Student: A leucine sits among charged neighbours on a helix of our target, an NYN domain-containing protein from Rhodococcus. What suits such a surface?

The target is: MNACSNGVRLMDAKAPVRLLDRPAEMAPARASGERVVHLLDMENLCNAADVRGIDAALTMRRYIAVVHAAVGDHIIVAASHHNALASGLAWRSARLLPPRSGVNGADEALREVIATEDLAGRFTTIYLGSGDGIFAQDLSALAAAGMRTHVVSRSRNLSRALRLSAHDVTLLDRPLSTKDVVA

The starting minibinder is: MDYNFEKAVLEYLNAVEGIENGKYDEKVGRRFYKRMKRDLEKAKKLGKKEYKENLEFLIKILEKYLK

Here is the predicted structure of the unmutated complex.
Amino acid sequence: MNACSNGVRLMDAKAPVRLLDRPAEMAPARASGERVVHLLDMENLCNAADVRGIDAALTMRRYIAVVHAAVGDHIIVAASHHNALASGLAWRSARLLPPRSGVNGADEALREVIATEDLAGRFTTIYLGSGDGIFAQDLSALAAAGMRTHVVSRSRNLSRALRLSAHDVTLLDRPLSTKDVVA
Amino acid sequence: MDYNFEKAVLEYLNAVEGIENGKYDEKVGRRFYKRMKRDLEKAKKLGKKEYKENLEFLIKILEKYLK
């Protein structure tokens, strides 16, 4: 295939970005007794209604680096139908929830996991990859049940309600430090 | 992000992954590092915020593998 000088690929323009067969390098497995789950809304984390393969891949890499996601963490990903392929390819080892489209599709899929899968009984710590205020009461309830709660979001997407509800907040768009690059 | 910048970021992401996996050696890594640093300065001058942020991230990763 020959790339055009206008930047449009003539035959593979819509193909997902090629991704490694294995996930990005993660932090070492956590200490015994720490069990971590990540609930990720890919459109929110990418700050895009249309998540292209490169967007998903770079967001996944940044998330892992900034959060220090560890080997053995349980990763659950939500996306709408048109973003499911890019999201799943970026998060090949994660549990990709059945796609839901619509205004709050990914949010509702994640909230159903919170409501039905007994996260507080199975995990000590939750990282919510969304800034949407709809989750504020969910995080408060999980904290009351004993979980440590983290929110991961870009600053422009982080609701005040979530900022006030979570034990910790991590901004994906914060300046990088030496601690953020491969543990 | 502009399609041309997206293509460049993809190339650099693949290069960084190649360094991480041991597919490419340090000499190749330094060549990509110089290119990314040059393109970062261009992105700053052009006001391409998303491209700049992506390059900064990839450069930060690559620096771990360069002495």

Tutor: Every structure and outcome here is computed, by predicting the complex and assessing its interface, rather than measured. The starting binder has no reliable placement on the target.

Student: What if the binder changes Asn14 to Met in helix 1, with Glu50 to Lys and Asn54 to Asp in helix 3?

Tutor: This candidate ranks higher and becomes the current lead. A defined pose appears: Lys50 forms a salt bridge with target Asp55, and Asp54 rests on target Leu58, although they lie near the like charges of target Arg52 and Asp55, respectively. Met14 makes no consistent contact. No single mutation can take the credit.

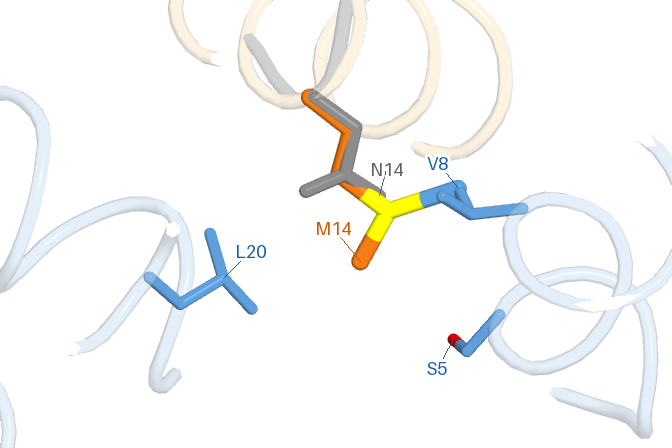
Asn14 to Met near target Ser5, Val8 and Leu20, with the old side chain overlaid in gray, the new orange and target residues blue. Here and below, any dashes link polar atoms that lie close in one sampled model; the text counts only contacts that most of the models share.

Student: And Lys23 to Arg in a loop, with Lys60 to Arg and Lys64 to Leu in helix 3?

Tutor: The modelled interface deteriorates, and the placement becomes uncertain. In the lead, Lys23 has no regular partner, but Lys60 lies against target Leu176 and Val181, and Lys64 hydrogen-bonds to the target's Val182 backbone, which a leucine side chain cannot do.

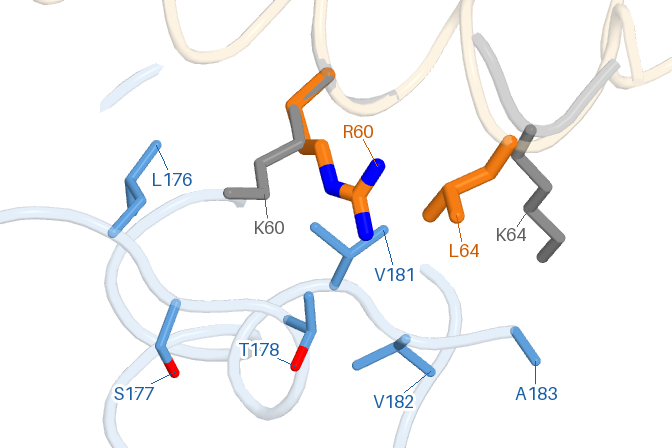
Lys64 to Leu and Lys60 to Arg, overlaid near target Leu176, Val181 and Val182.

Student: What about Lys7 to Tyr, Val9 to Ala and Phe32 to Ile?

Tutor: That is a poorer predicted binder, with no settled pose. On helix 1, Lys7 touches target Cys4 and Val9 touches target Ile54, while Phe32 on helix 2 has no stable contact. Alanine may cover Ile54 less well.

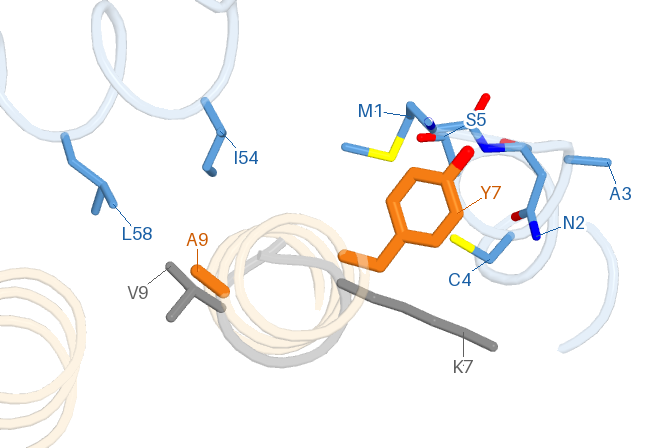
Lys7 to Tyr and Val9 to Ala, overlaid near target Cys4 and Ile54.

Student: Tyr51 to Asp alone?

Tutor: It is predicted to be harmful. This helix 3 tyrosine only grazes target Arg52, so its contacts don't explain why the docking becomes unreliable.

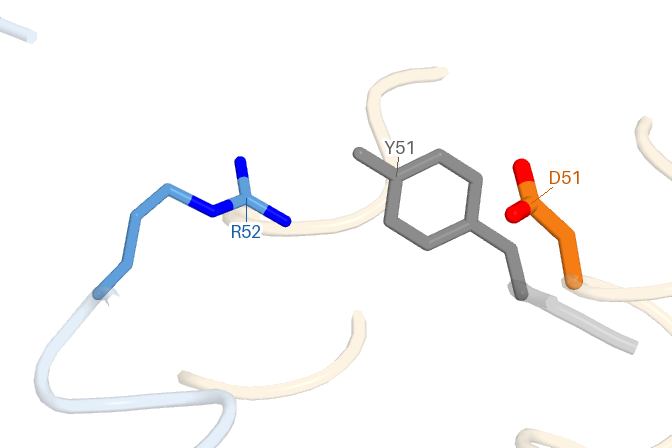
Tyr51 to Asp, overlaid beside target Arg52.

Student: How do Phe32 to Glu, Lys50 to Gln and Lys64 to Asn fare?

Tutor: They rank far lower, with no dependable pose. Neutral glutamine cannot keep the salt bridge to target Asp55, asparagine may fall short of the target backbone, and glutamate might disturb the binder's own packing. These possibilities can't be separated here.

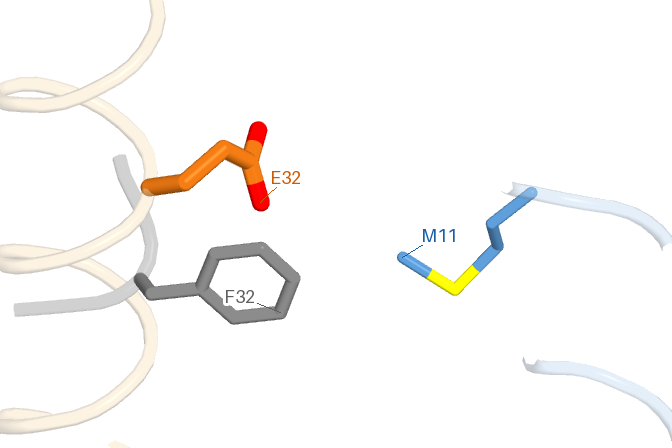
Phe32 to Glu, overlaid near target Met11.

Student: Glu11 to Pro, Met14 to Arg and Glu53 to Ser?

Tutor: This candidate ranks lower and can't be placed reliably. Glu11 only brushes target Met11 and Met14 has no firm partner, but Glu53 forms a salt bridge with target Arg154. Serine removes that charge, and proline may also distort helix 1.

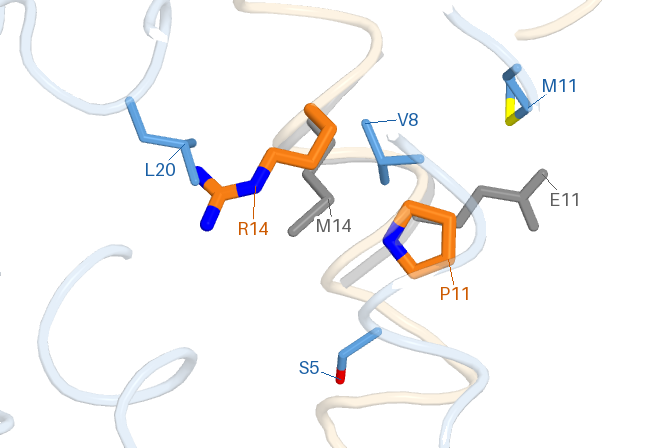
Met14 to Arg and Glu11 to Pro, overlaid near target Val8, Met11 and Leu20.

Student: What does Leu13 to Phe do?

Tutor: It makes a poorer predicted binder, whose position is unclear. Leu13 on helix 1 sits against target Leu58, where a larger, rigid ring may fit badly.

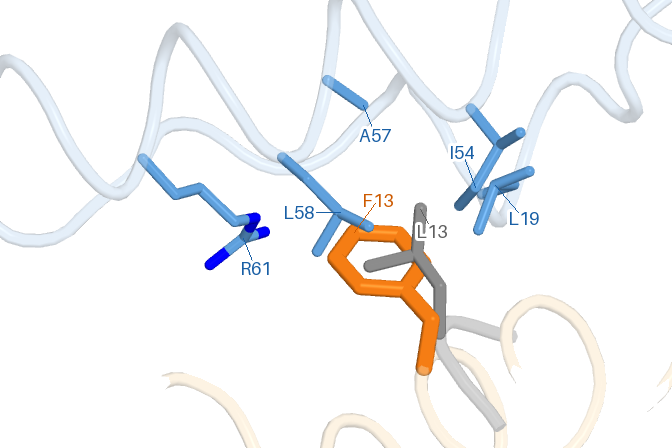
Leu13 to Phe near target Ile54, Leu58 and Arg61.

Student: And Lys50 to Ser, Asp54 to Asn and Lys60 to Ala?

Tutor: Together they are predicted to be harmful, leaving no clear pose. The original side chains meet target Asp55, Leu58 and the Leu176 region, respectively. Losing the salt bridge is one plausible cause.

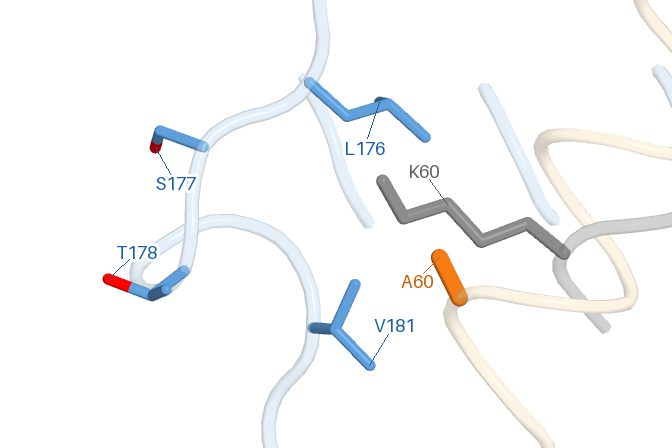
Lys60 to Ala near target Leu176 and Val181.

Student: What about Asn21 to Ser, Phe57 to Leu and Lys60 to Ala?

Tutor: The modelled interface improves greatly, making this the current lead. On helix 3, Leu57 keeps phenylalanine's contacts with target Arg61, Arg62 and Leu176, but not Ala65. Ser21 loses touch with target Arg22, Ala60 merely skims target Leu176 and Val181, and Leu13 leaves target Leu58. Those losses don't explain the gain. Leucine may fit the arginines' hydrocarbon stems better, but its effect isn't isolated.

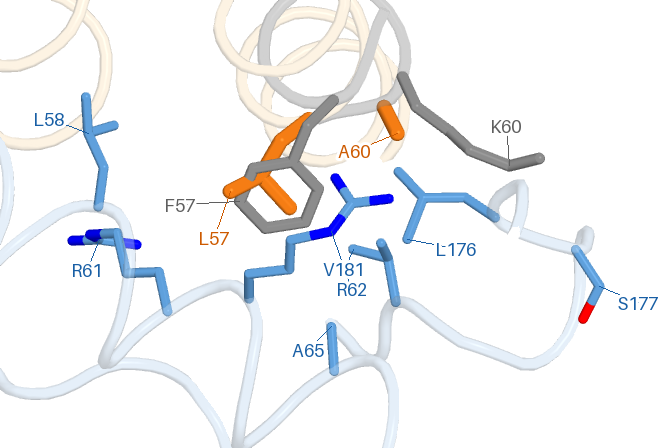
Phe57 to Leu and Lys60 to Ala near target Arg61, Arg62, Leu176 and Val181.

Student: Lys50 to Asp?

Tutor: It ranks far lower. The salt bridge to target Asp55 disappears, and Asp50 finds no lasting partner, probably because the acids repel. New contacts from Glu63 and Lys64 to target Thr178 don't compensate.

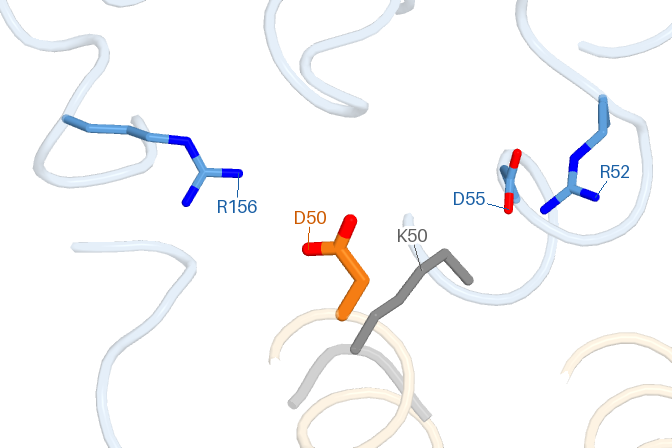
Lys50 to Asp near target Arg52, Asp55 and Arg156.

Student: How about Glu6 to Tyr, Lys7 to Asp and Leu58 to Ser on the binder?

Tutor: That is a much poorer predicted binder, without a trustworthy pose. Lys7 has no regular contact in this lead, but Glu6 forms a salt bridge with target Arg52, and binder Leu58 meets target Leu58. Giving up both a charge pair and a hydrophobic contact could account for it.

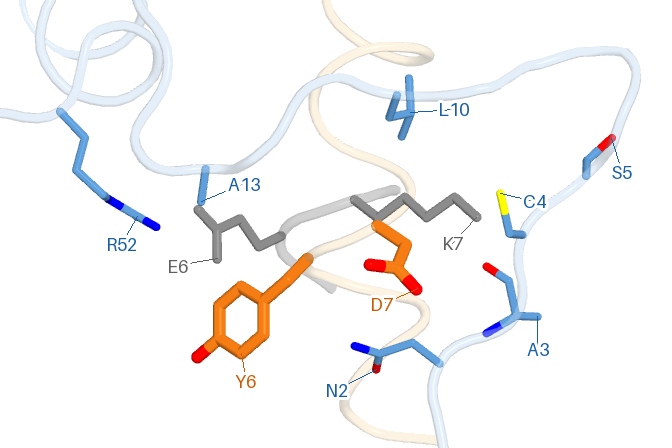
Glu6 to Tyr and Lys7 to Asp, overlaid near target Cys4, Leu10 and Arg52.

Student: Glu20 to Lys, in helix 1?

Tutor: The modelled interface deteriorates sharply. Glu20 pairs with target Arg61, whereas the variant sits differently, with Lys20 touching target Ala183 and hydrogen-bonding to its backbone. The acid probably helps hold the lead's orientation.

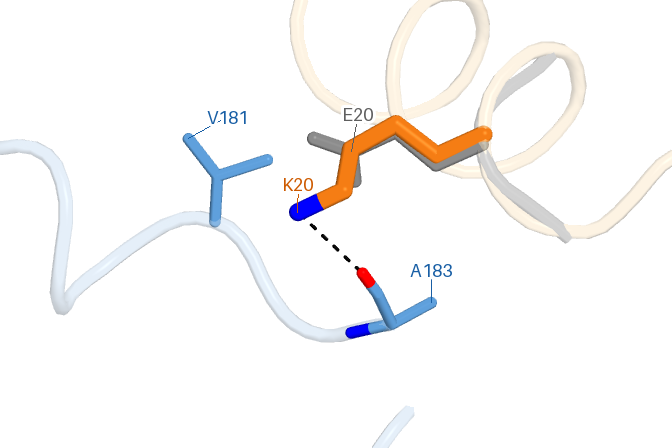
Glu20 to Lys near target Val181 and Ala183, with the old binder overlaid on the new pose.

Student: And Lys50 to Ser by itself?

Tutor: It is predicted to be very harmful, and the placement turns uncertain. Neutral serine and acidic aspartate both fare badly, suggesting that lysine's positive charge reaching target Asp55 matters, despite target Arg52 nearby.

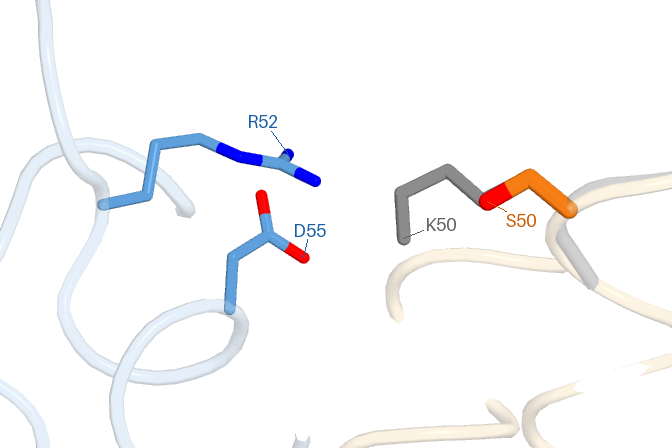
Lys50 to Ser, overlaid near target Arg52 and Asp55.

Student: Ala8 to Val?

Tutor: That is predicted to be harmless, with no real gain, so the lead stays. Neither side chain engages the target consistently from this helix 1 position.

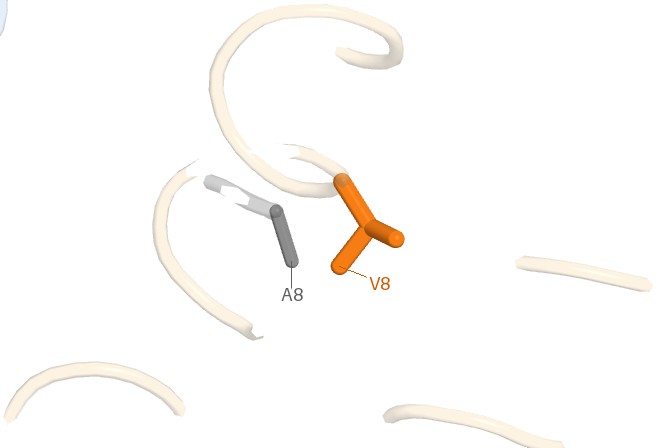
Ala8 to Val, with no target residue close enough to draw.

Student: What happens with Leu57 to Glu?

Tutor: The candidate ranks far lower and has no definite pose. An acid might seem suited to target Arg61 and Arg62, but leucine nestles against them and target Leu176. This spot appears to favor nonpolar packing over charge pairing.

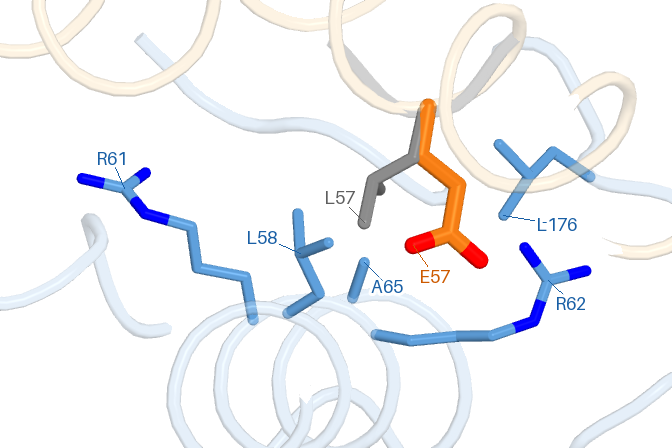
Leu57 to Glu, overlaid near target Arg61, Arg62 and Leu176.

Student: And binder Leu10 to Phe?

Tutor: It ranks about the same and isn't kept. The ring on helix 1 retains target Ile54 but loses target Leu10. Elsewhere, Val9 leaves target Ile54 and Glu20 gains a backbone hydrogen bond with target Arg22, so the changes may cancel.

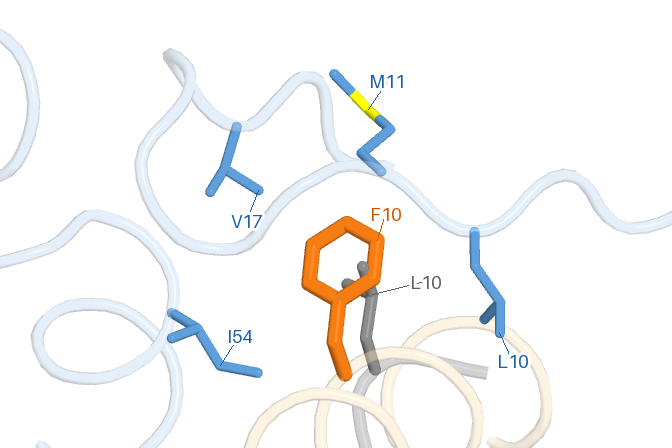
Binder Leu10 to Phe near target Leu10, Val17 and Ile54.

Student: Lys7 to Gly, Glu56 to Arg and Leu57 to Ala?

Tutor: They give a far poorer predicted binder with no reliable placement. Lys7 lacks a firm partner and Glu56 only grazes target Leu176, so suspicion falls on losing Leu57's packing, though glycine could also loosen helix 1.

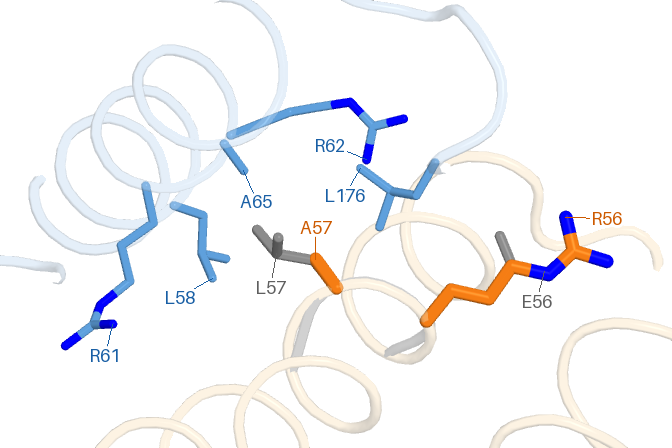
Leu57 to Ala and Glu56 to Arg, overlaid near target Arg61, Arg62 and Leu176.

Student: What about Ala60 to Leu?

Tutor: The modelled interface improves, and this becomes the current lead. Alanine scarcely reaches target Leu176 and Val181, while leucine extends from helix 3 to lie against target Leu176, Ser177 and Thr178. It probably fills space along that loop.

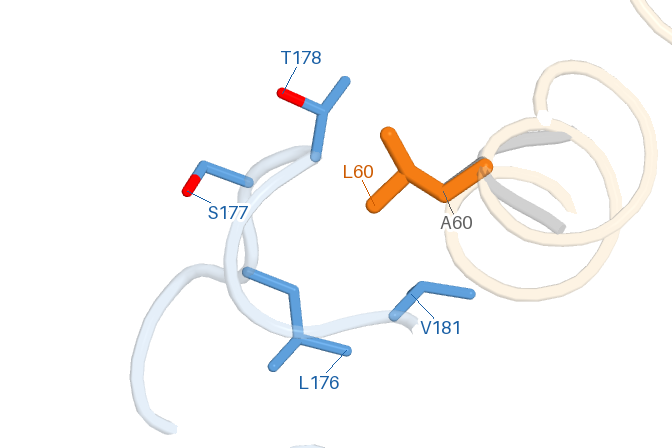
Ala60 to Leu near target Leu176, Ser177 and Thr178.

Student: Which design is best overall?

Tutor: That one, a far better predicted binder than the start. It carries Asn14 to Met, Asn21 to Ser, Glu50 to Lys, Asn54 to Asp, Phe57 to Leu and Lys60 to Leu.

Its sequence is: MDYNFEKAVLEYLMAVEGIESGKYDEKVGRRFYKRMKRDLEKAKKLGKKKYKEDLELLILILEKYLK

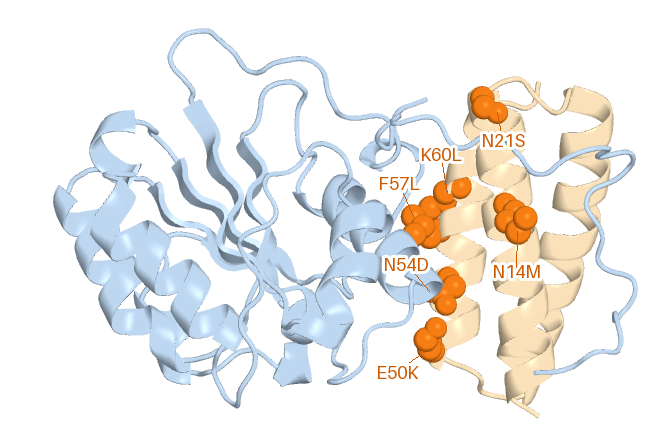
The final complex, with the target pale blue, the binder pale orange and side chains that differ from the start as orange spheres.

Student: So what does this target want?

Tutor: The predictions favor nonpolar packing bordered by matched charges, supplied by binder helices 1 and 3. Single mutations give the clearest support to Lys50 facing target Asp55, Glu20 facing target Arg61, Leu57 against target Arg61 and Arg62, and Leu60 along the target's Leu176 loop.

Other contacts are tested only in combination: Glu6 and Glu53 pair with target Arg52 and Arg154, Val9 covers target Ile54, binder Asp54 and Leu58 meet target Leu58, and Lys64 hydrogen-bonds to the backbone of the target's tail.

The predictions disfavor reversing the charge at binder position 20 or 50, serine at 50, acids at 51 or 57, and phenylalanine at 13. Extra bulk at 8 or 10 appears tolerated but brings no benefit.